The target is an AlpA-family transcriptional regulator from the Rhizobium/Agrobacterium group, possibly just one domain of it. The site in question is mostly helical, with a few loop residues, and the binder is a 126-residue nanobody.

Target sequence: MHKFDNPNALLTLEEVAEYVGCARSTVYRLVAEGELPRFFKIGKINFMRVATLRTFIEKREQSALAA

Starting nanobody: QVQLVESGGGLVQAGDSLRLSCAASGRTSFVLFDGWFRQALGKEREFVAVIMQVSGRTYYTDSVKGRFTISRDNAKNTVYLQMNSLKPEDTAVYYCARNTSLGNVTVGRPSDYDYWGQGTQVTVSS

Folding the sequences together gives this model.
């Protein structure tokens, strides 16, 4: 099973950047602008749950179809 | 910046198949969806098909449903349009397009696509 198929898997910043296909700095900018979900910390490391990221993006995809 | 390059167009007979490719190159940005449009001589550019980046859902204009299939190979950064059972009315220049915006966008609206290929001619003779 690929990590991105597991809704409970945790993504680091680098993994989020890989998933959406952009630079790490772009991920931070999109989060700051509300265009991606916020990270949470475990210790010193920022994480985002796969389910959170997928749901957030899928809402944007659905909006593009409905309009 | 992203560059999109279509290939695979040509002259075929009604009933034939063609596979169009859209290779993306350059610095990548966020992708929400990729689509195919076509423009017949003297007509406006019309939506053909779209594939969503995350969900993988596909959507087609009614006239191509069941005959055309859009797909993606993320490893090659390439989007395909498999066109089966071609008809003379499918004759057009086919364009691939990419949306990189999370804003209020619509799949069927050409102005909502940030990047466009140069187009590839498909001609279907009877």
């Amino acid at each position: 099973m690929h990590k991105f198929d597991n809704p409970n898997a945790l993504l680091t910043l680098e993994e989020v950047a890989e998933y959406v296909g952009c630079a790490r700095s772009t991920v931070y900018r999109l989060v700051a602008e509300g265009e991606l979900p916020r990270f949470f910390k475990i210790g010193k490391i920022n994480f985002m749950r796969v389910a959170t990221l997928r749901t957030f993006i899928e809402k944007r995809e659905q909006s593009a179809l409905a309009a | 910046q992203v560059q999109l390059v279509e290939s695979g167009g040509g002259l075929v007979q009604a009933g034939d198949s063609l596979r169009l490719s859209c290779a993306a190159s350059g610095r990548t940005s966020f992708v929400l969806f990729d689509g195919w449009f076509r423009q017949a001589l003297g007509k406006e550019r019309e939506f053909v098909a779209v594939i969503m980046q995350v969900s993988g859902r596909t959507y087609y204009t009614d006239s191509v449903k069941g005959r055309f299939t859009i797909s993606r190979d993320n490893a090659k950064n390439t989007v395909y349009l498999q066109m089966n059972s071609l008809k003379p009315e499918d004759t057009a220049v086919y364009y691939c397009a990419r949306n990189t915006s999370l804003g209020n966008v619509t799949v069927g609206r050409p102005s909502d696509y940030d990047y466009w290929g140069q187009g590839t001619q498909v001609t279907v003779s009877s």

Every structure and binding outcome here comes from a calculation, not a measurement. Numbering runs sequentially along each chain, with no antibody scheme. Changes are always to the nanobody, and "the parent" is the best design so far. At first that is the starting sequence, which has no reliable docked position.

The first mutant changes Phe30 to Ile in CDR1, and it is predicted to bind about the same as the parent. An aromatic ring becomes a smaller, branched hydrophobe, but neither version docks convincingly, so there are no contacts to compare.

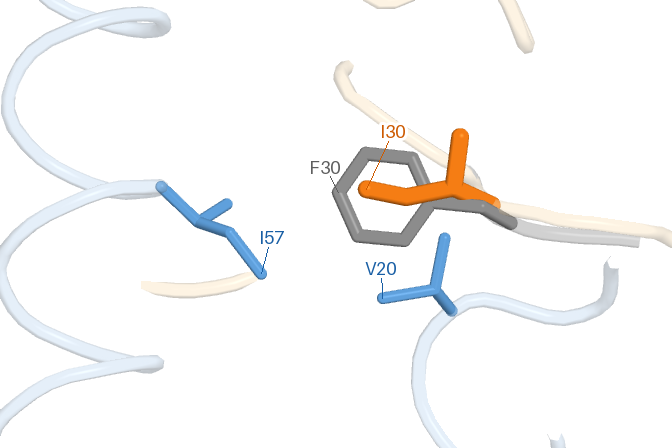
Phe30 to Ile near target Val20 and Ile57, with the old side chain gray, the new one orange and target residues blue. Throughout, dashed lines are the polar contacts of just the one model drawn; a bond that most other predictions lack is treated as absent in the text.

According to the model, Phe30 to Thr with Val107 to Leu (CDR3) decreases binding. Losing hydrophobic surface at 30 could be responsible, but so could the longer side chain at 107. The placement remains too uncertain to say.

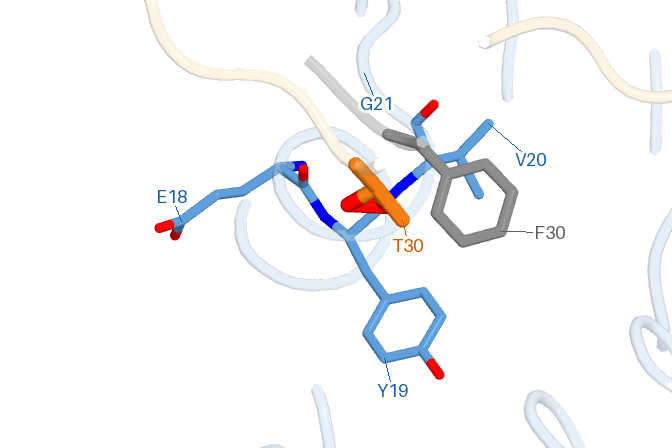
Phe30 to Thr beside target Glu18, Tyr19, Val20 and Gly21.

With Ser29 to Leu and Leu32 to Phe in CDR1, predicted binding is about the same as the parent's. Both add greasy bulk, yet the nanobody still finds no definite position.

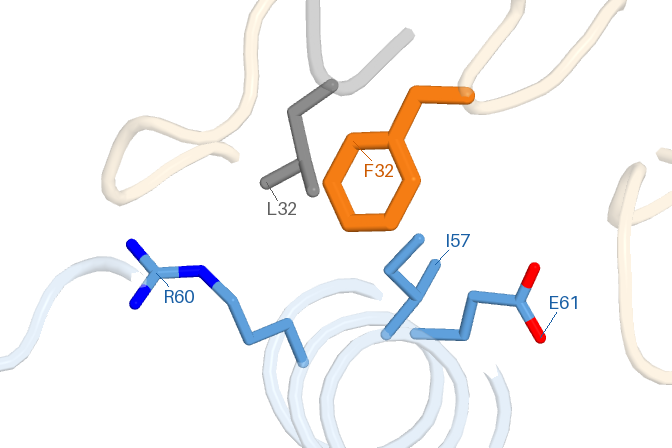
Leu32 to Phe with target Ile57, Arg60 and Glu61.

For Phe30 to Ile plus Arg57 to Lys (CDR2), we'd expect binding on par with the parent's. Lysine keeps the positive charge, and the docking stays unresolved.

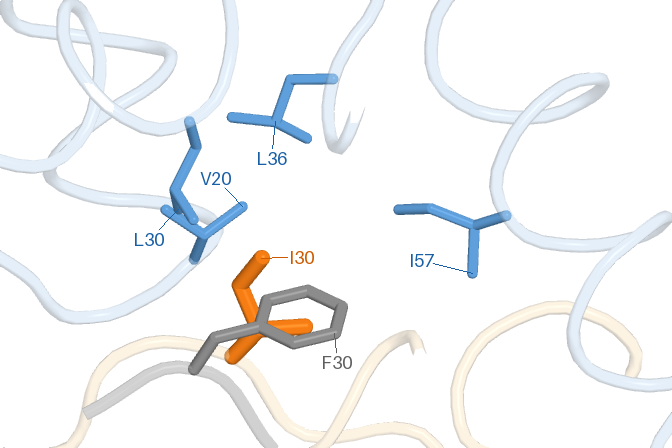
Phe30 to Ile among target Val20, Leu30, Leu36 and Ile57.

The mutant with Leu32 to Val and Val54 to Arg (CDR2) is predicted to bind more weakly. One hydrophobe shrinks and another becomes long and charged, but without a trustworthy complex I can't blame either. The starting sequence is still the parent.

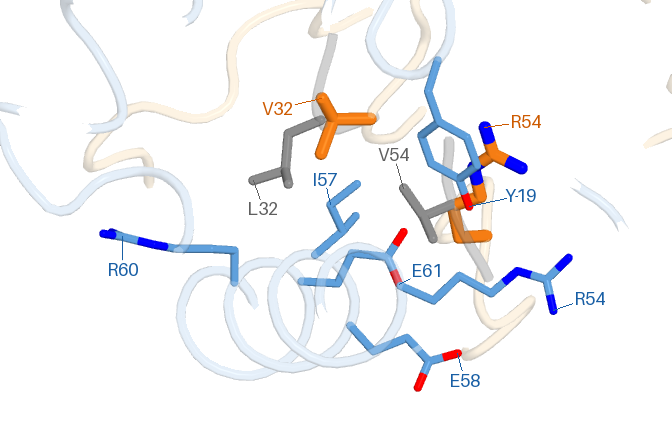
Val54 to Arg and Leu32 to Val, with target Tyr19, Arg54, Ile57, Glu58, Arg60 and Glu61.

In the model, Leu102 to Gln with Gly108 to Arg, both in CDR3, increases binding. There is now a credible complex. Gln102 only grazes the target's Arg29, Leu30, Glu33 and Arg60, and Arg108 has no consistent partner, so their contacts don't explain the gain. Glutamine may suit those mostly charged neighbors better than leucine, or replacing glycine may stiffen the loop. This mutant becomes the parent.

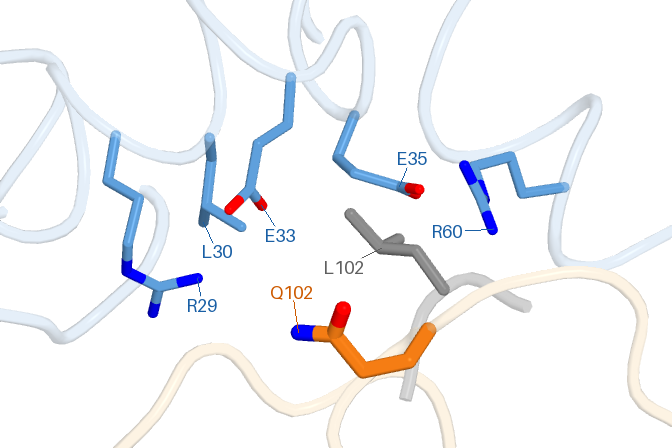
Leu102 to Gln near target Arg29, Leu30, Glu33, Glu35 and Arg60.

With Thr28 to Tyr and Phe30 to Val in CDR1, predicted binding is far weaker than the parent's. Thr28 only brushes the target's Gly21 and Cys22, whereas Phe30 nestles against its Val20, Leu30 and Ile57. The mutant no longer docks reliably. Valine may be too small for that hydrophobic patch, though the bulky tyrosine could also contribute.

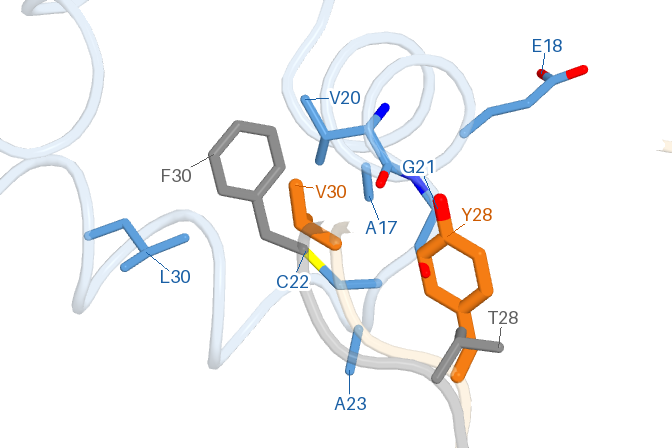
Phe30 to Val and Thr28 to Tyr, with target residues including Val20, Gly21, Cys22 and Leu30.

For Leu32 to Glu alone, we'd expect much weaker binding. The leucine lies against the target's Arg60 and Glu61, probably using the nonpolar stems of their side chains. A glutamate might look like a partner for that arginine, but the defined binding position is lost. Likely it gives up hydrophobic packing while bringing a negative charge close to the target's Glu61.

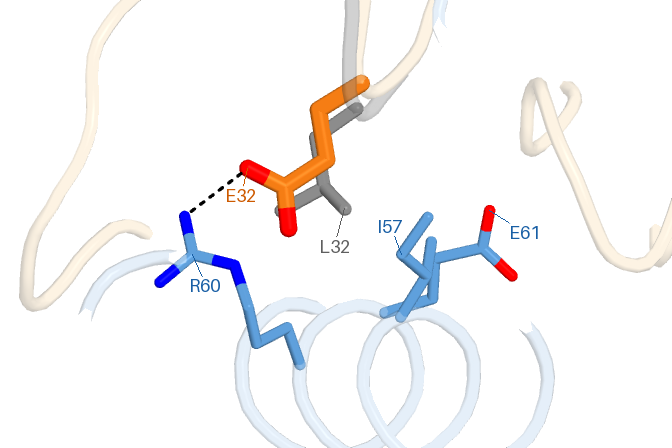
Leu32 to Glu beside target Ile57, Arg60 and Glu61.

Phe30 to Tyr together with Ser55 to Gly (CDR2) gives a mutant predicted to bind far more weakly. In the parent, Ser55 hydrogen-bonds to the target's Glu61 through both backbone and side chain. Glycine removes the serine's hydroxyl, while tyrosine brings one to the greasy patch around Phe30. Either could be why no dependable complex forms.

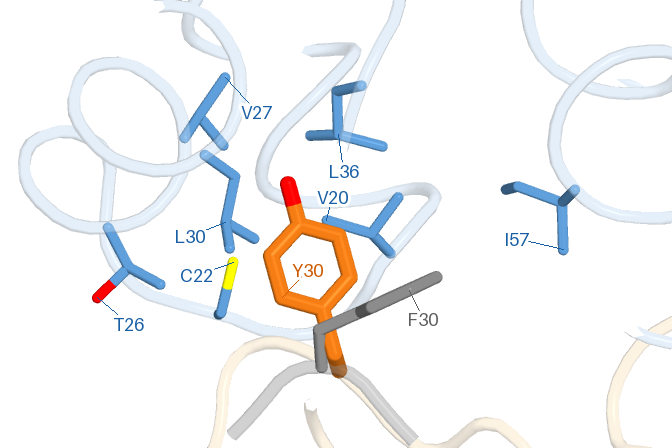
Phe30 to Tyr among target residues including Val20, Leu30, Leu36 and Ile57.

According to the model, Gly103 to Glu in CDR3 decreases binding. The glycine's backbone hydrogen-bonds to the target's Arg60, but glutamate makes only glancing contact there and no salt bridge. The loop may need glycine's flexibility to present its backbone.

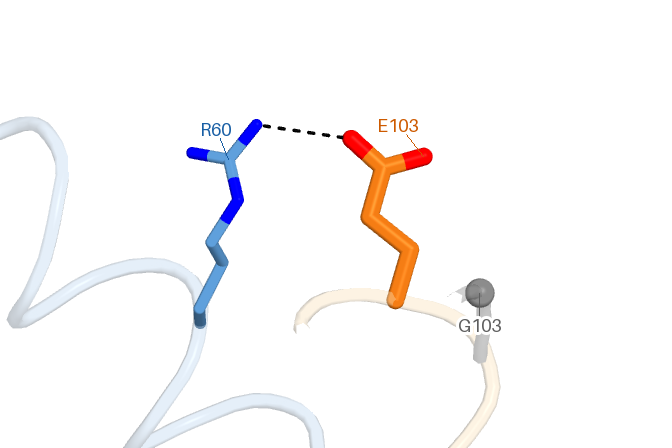
Gly103 to Glu next to target Arg60.

With Phe33 to Ile (CDR1) and Ser101 to Leu (CDR3), predicted binding is weaker than the parent's. Ser101 only skims the target's Arg60, and leucine finds real packing on its Leu36. The nanobody's Val54 also gains contact with target Glu61. However, Ile33 hardly reaches target Ala64, which the phenylalanine covers. Phe30 also leaves target Leu30, and Thr106 loses its hydrogen bond to the backbone of target Ala67. The losses apparently outweigh the gains.

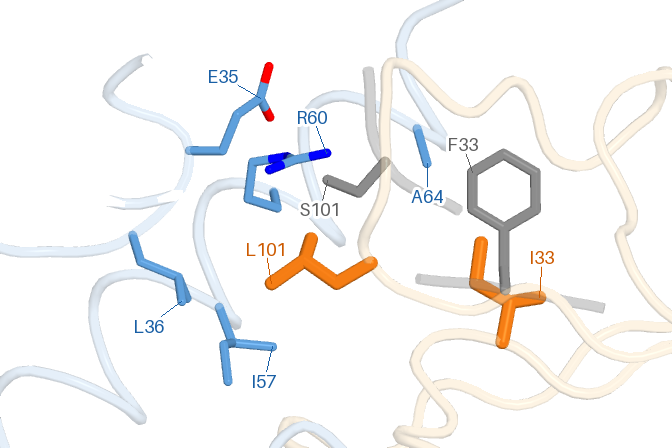
Ser101 to Leu and Phe33 to Ile, with target Glu35, Leu36, Ile57, Arg60 and Ala64.

For Phe33 to Tyr plus Val54 to Ile, we'd expect far weaker binding. In the parent, Phe33 rests on the target's Ala64, while Val54 sits against its Ile57 and makes a backbone hydrogen bond to its Glu61. Each change adds just one heavy atom, yet the mutant has no settled position. That suggests a snug fit at one or both spots.

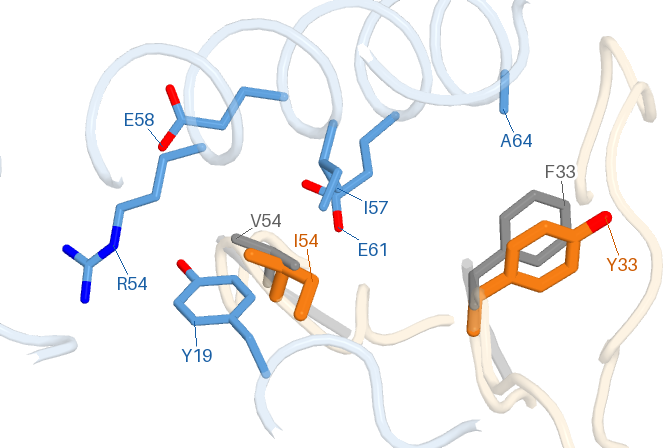
Val54 to Ile and Phe33 to Tyr, with target residues including Ile57, Glu61 and Ala64.

The Ser29 to Ala mutant is predicted to bind more weakly. Serine lightly touches the target's Val20, Gly21 and Cys22, whereas alanine settles against its Glu18. Once again the nanobody's Val54 gains target Glu61, Phe30 loses target Leu30, and Thr106 loses its bond to target Ala67. A small change at the edge seems to shift the whole nanobody.

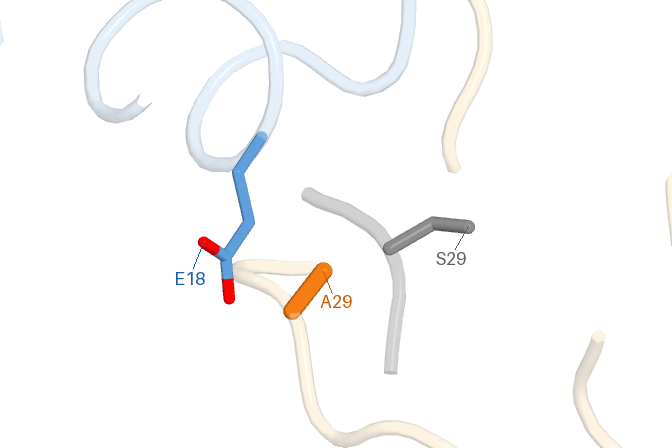
Ser29 to Ala beside target Glu18.

In the model, Met52 to Tyr in CDR2 sharply decreases binding. Methionine lies across the target's Glu61 and Leu65, and with tyrosine the docking becomes unreliable. A rigid ring probably cannot follow the helix surface as the flexible chain does.

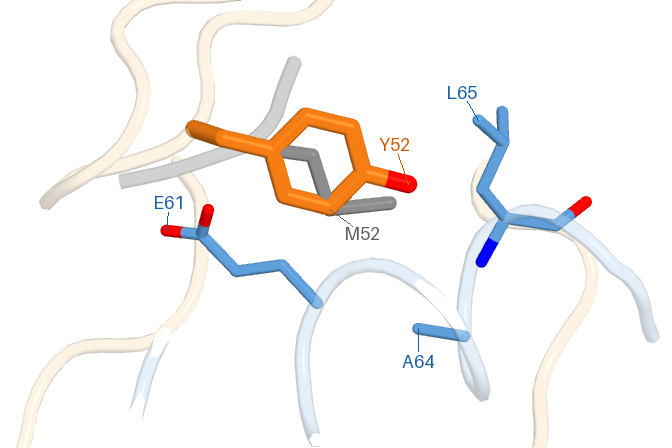
Met52 to Tyr with target Glu61, Ala64 and Leu65.

With Val54 to Thr, predicted binding is stronger than the parent's. Threonine keeps both the packing on target Ile57 and the backbone hydrogen bond to target Glu61, so the contacts offer no direct explanation. My inference is that it preserves valine's size, unlike the earlier arginine and isoleucine, while its hydroxyl suits the charged surroundings. This is the new parent.

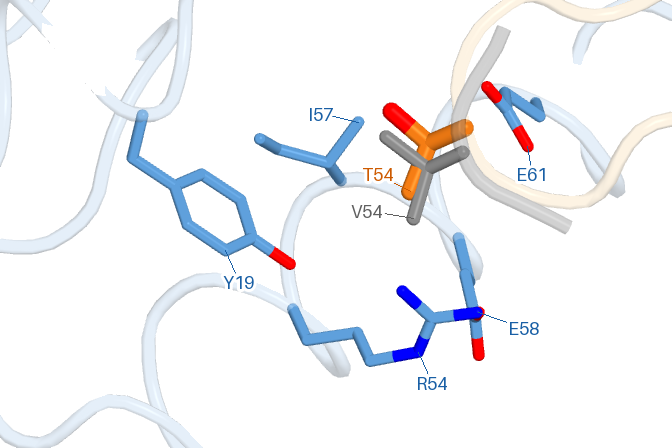
Val54 to Thr among target Tyr19, Arg54, Ile57, Glu58 and Glu61.

For Met52 to His, we'd expect much weaker binding than the parent's. The methionine's packing on target Glu61 and Leu65 gives way to an undefined complex. Histidine is smaller than tyrosine but likewise a ring with polar atoms, so shape and polarity may matter more here than size alone.

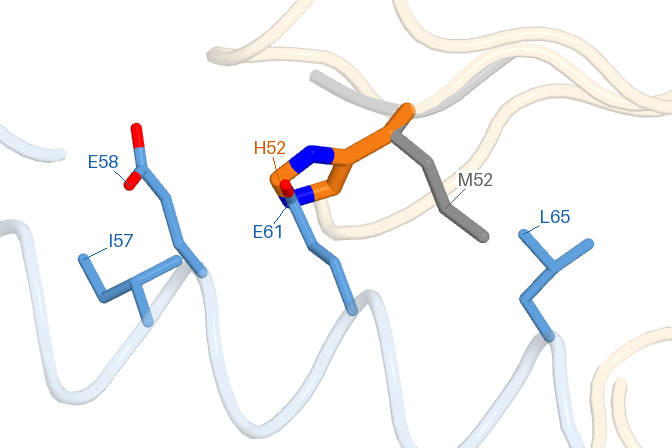
Met52 to His near target Ile57, Glu58, Glu61 and Leu65.

The mutant with Thr28 to Met and Thr106 to Ser (CDR3) is predicted to bind more tightly. Met28 still just brushes the target's Gly21 and Cys22, and loses threonine's light touch on its Ala23. Ser106 keeps the packing and hydrogen bond at target Ala67 but drops the bond to the backbone of target Ala64. These contacts don't account for the improvement, and neither change is tested alone. Both are kept.

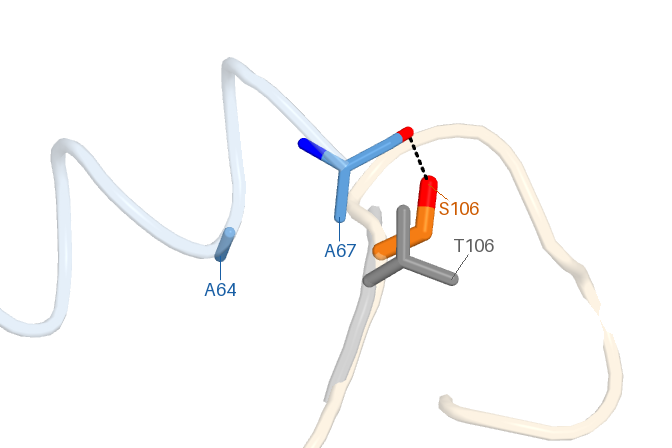
Thr106 to Ser beside target Ala64 and Ala67.

That last mutant is the best overall, carrying Thr28 to Met, Val54 to Thr, Leu102 to Gln, Thr106 to Ser and Gly108 to Arg. It is predicted to bind far better than the start, although its modelled interface is only moderately certain.

Final nanobody: QVQLVESGGGLVQAGDSLRLSCAASGRMSFVLFDGWFRQALGKEREFVAVIMQTSGRTYYTDSVKGRFTISRDNAKNTVYLQMNSLKPEDTAVYYCARNTSQGNVSVRRPSDYDYWGQGTQVTVSS

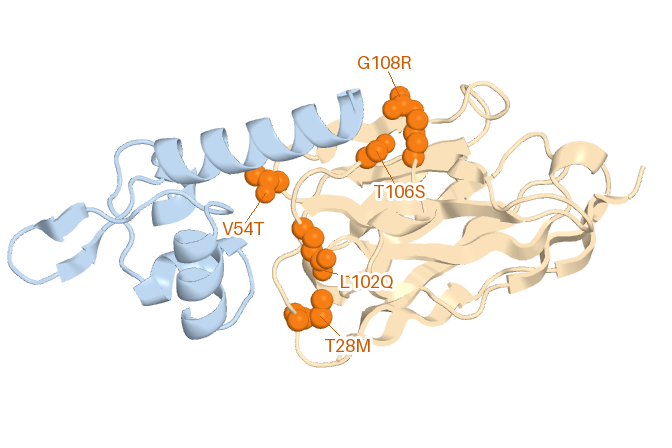
The whole final complex, with the target pale blue, the nanobody pale orange and the changed side chains as orange spheres.

So what does this target want? The predictions favor hydrophobic cover for its Val20, Leu30, Leu36 and Ile57, supplied by the nanobody's Phe30. Along the target's last helix, they favor Leu32 against Arg60 and Glu61, Phe33 over Ala64, and a flexible Met52 across Glu61 and Leu65, with Tyr59 also on that leucine. The nanobody's small, polar Thr54 and Ser55 hydrogen-bond to target Glu61 and pack on target Arg54, Ile57 and Glu58.

CDR3 contributes mainly hydrogen bonds. In the final model, Ser101 bonds to target Arg60, and the Gly103 backbone to target Glu35. Ser106, Val107 and Arg108 hold the backbone of target Ala67, Ala64 and Leu65, respectively.

The clearest things to avoid, going by single changes, are glutamate at nanobody positions 32 and 103, polar rings at 52, and alanine at 29. The predictions also lean toward keeping Phe30, Phe33 and Ser55 and not enlarging position 54, although that evidence comes mostly from paired changes.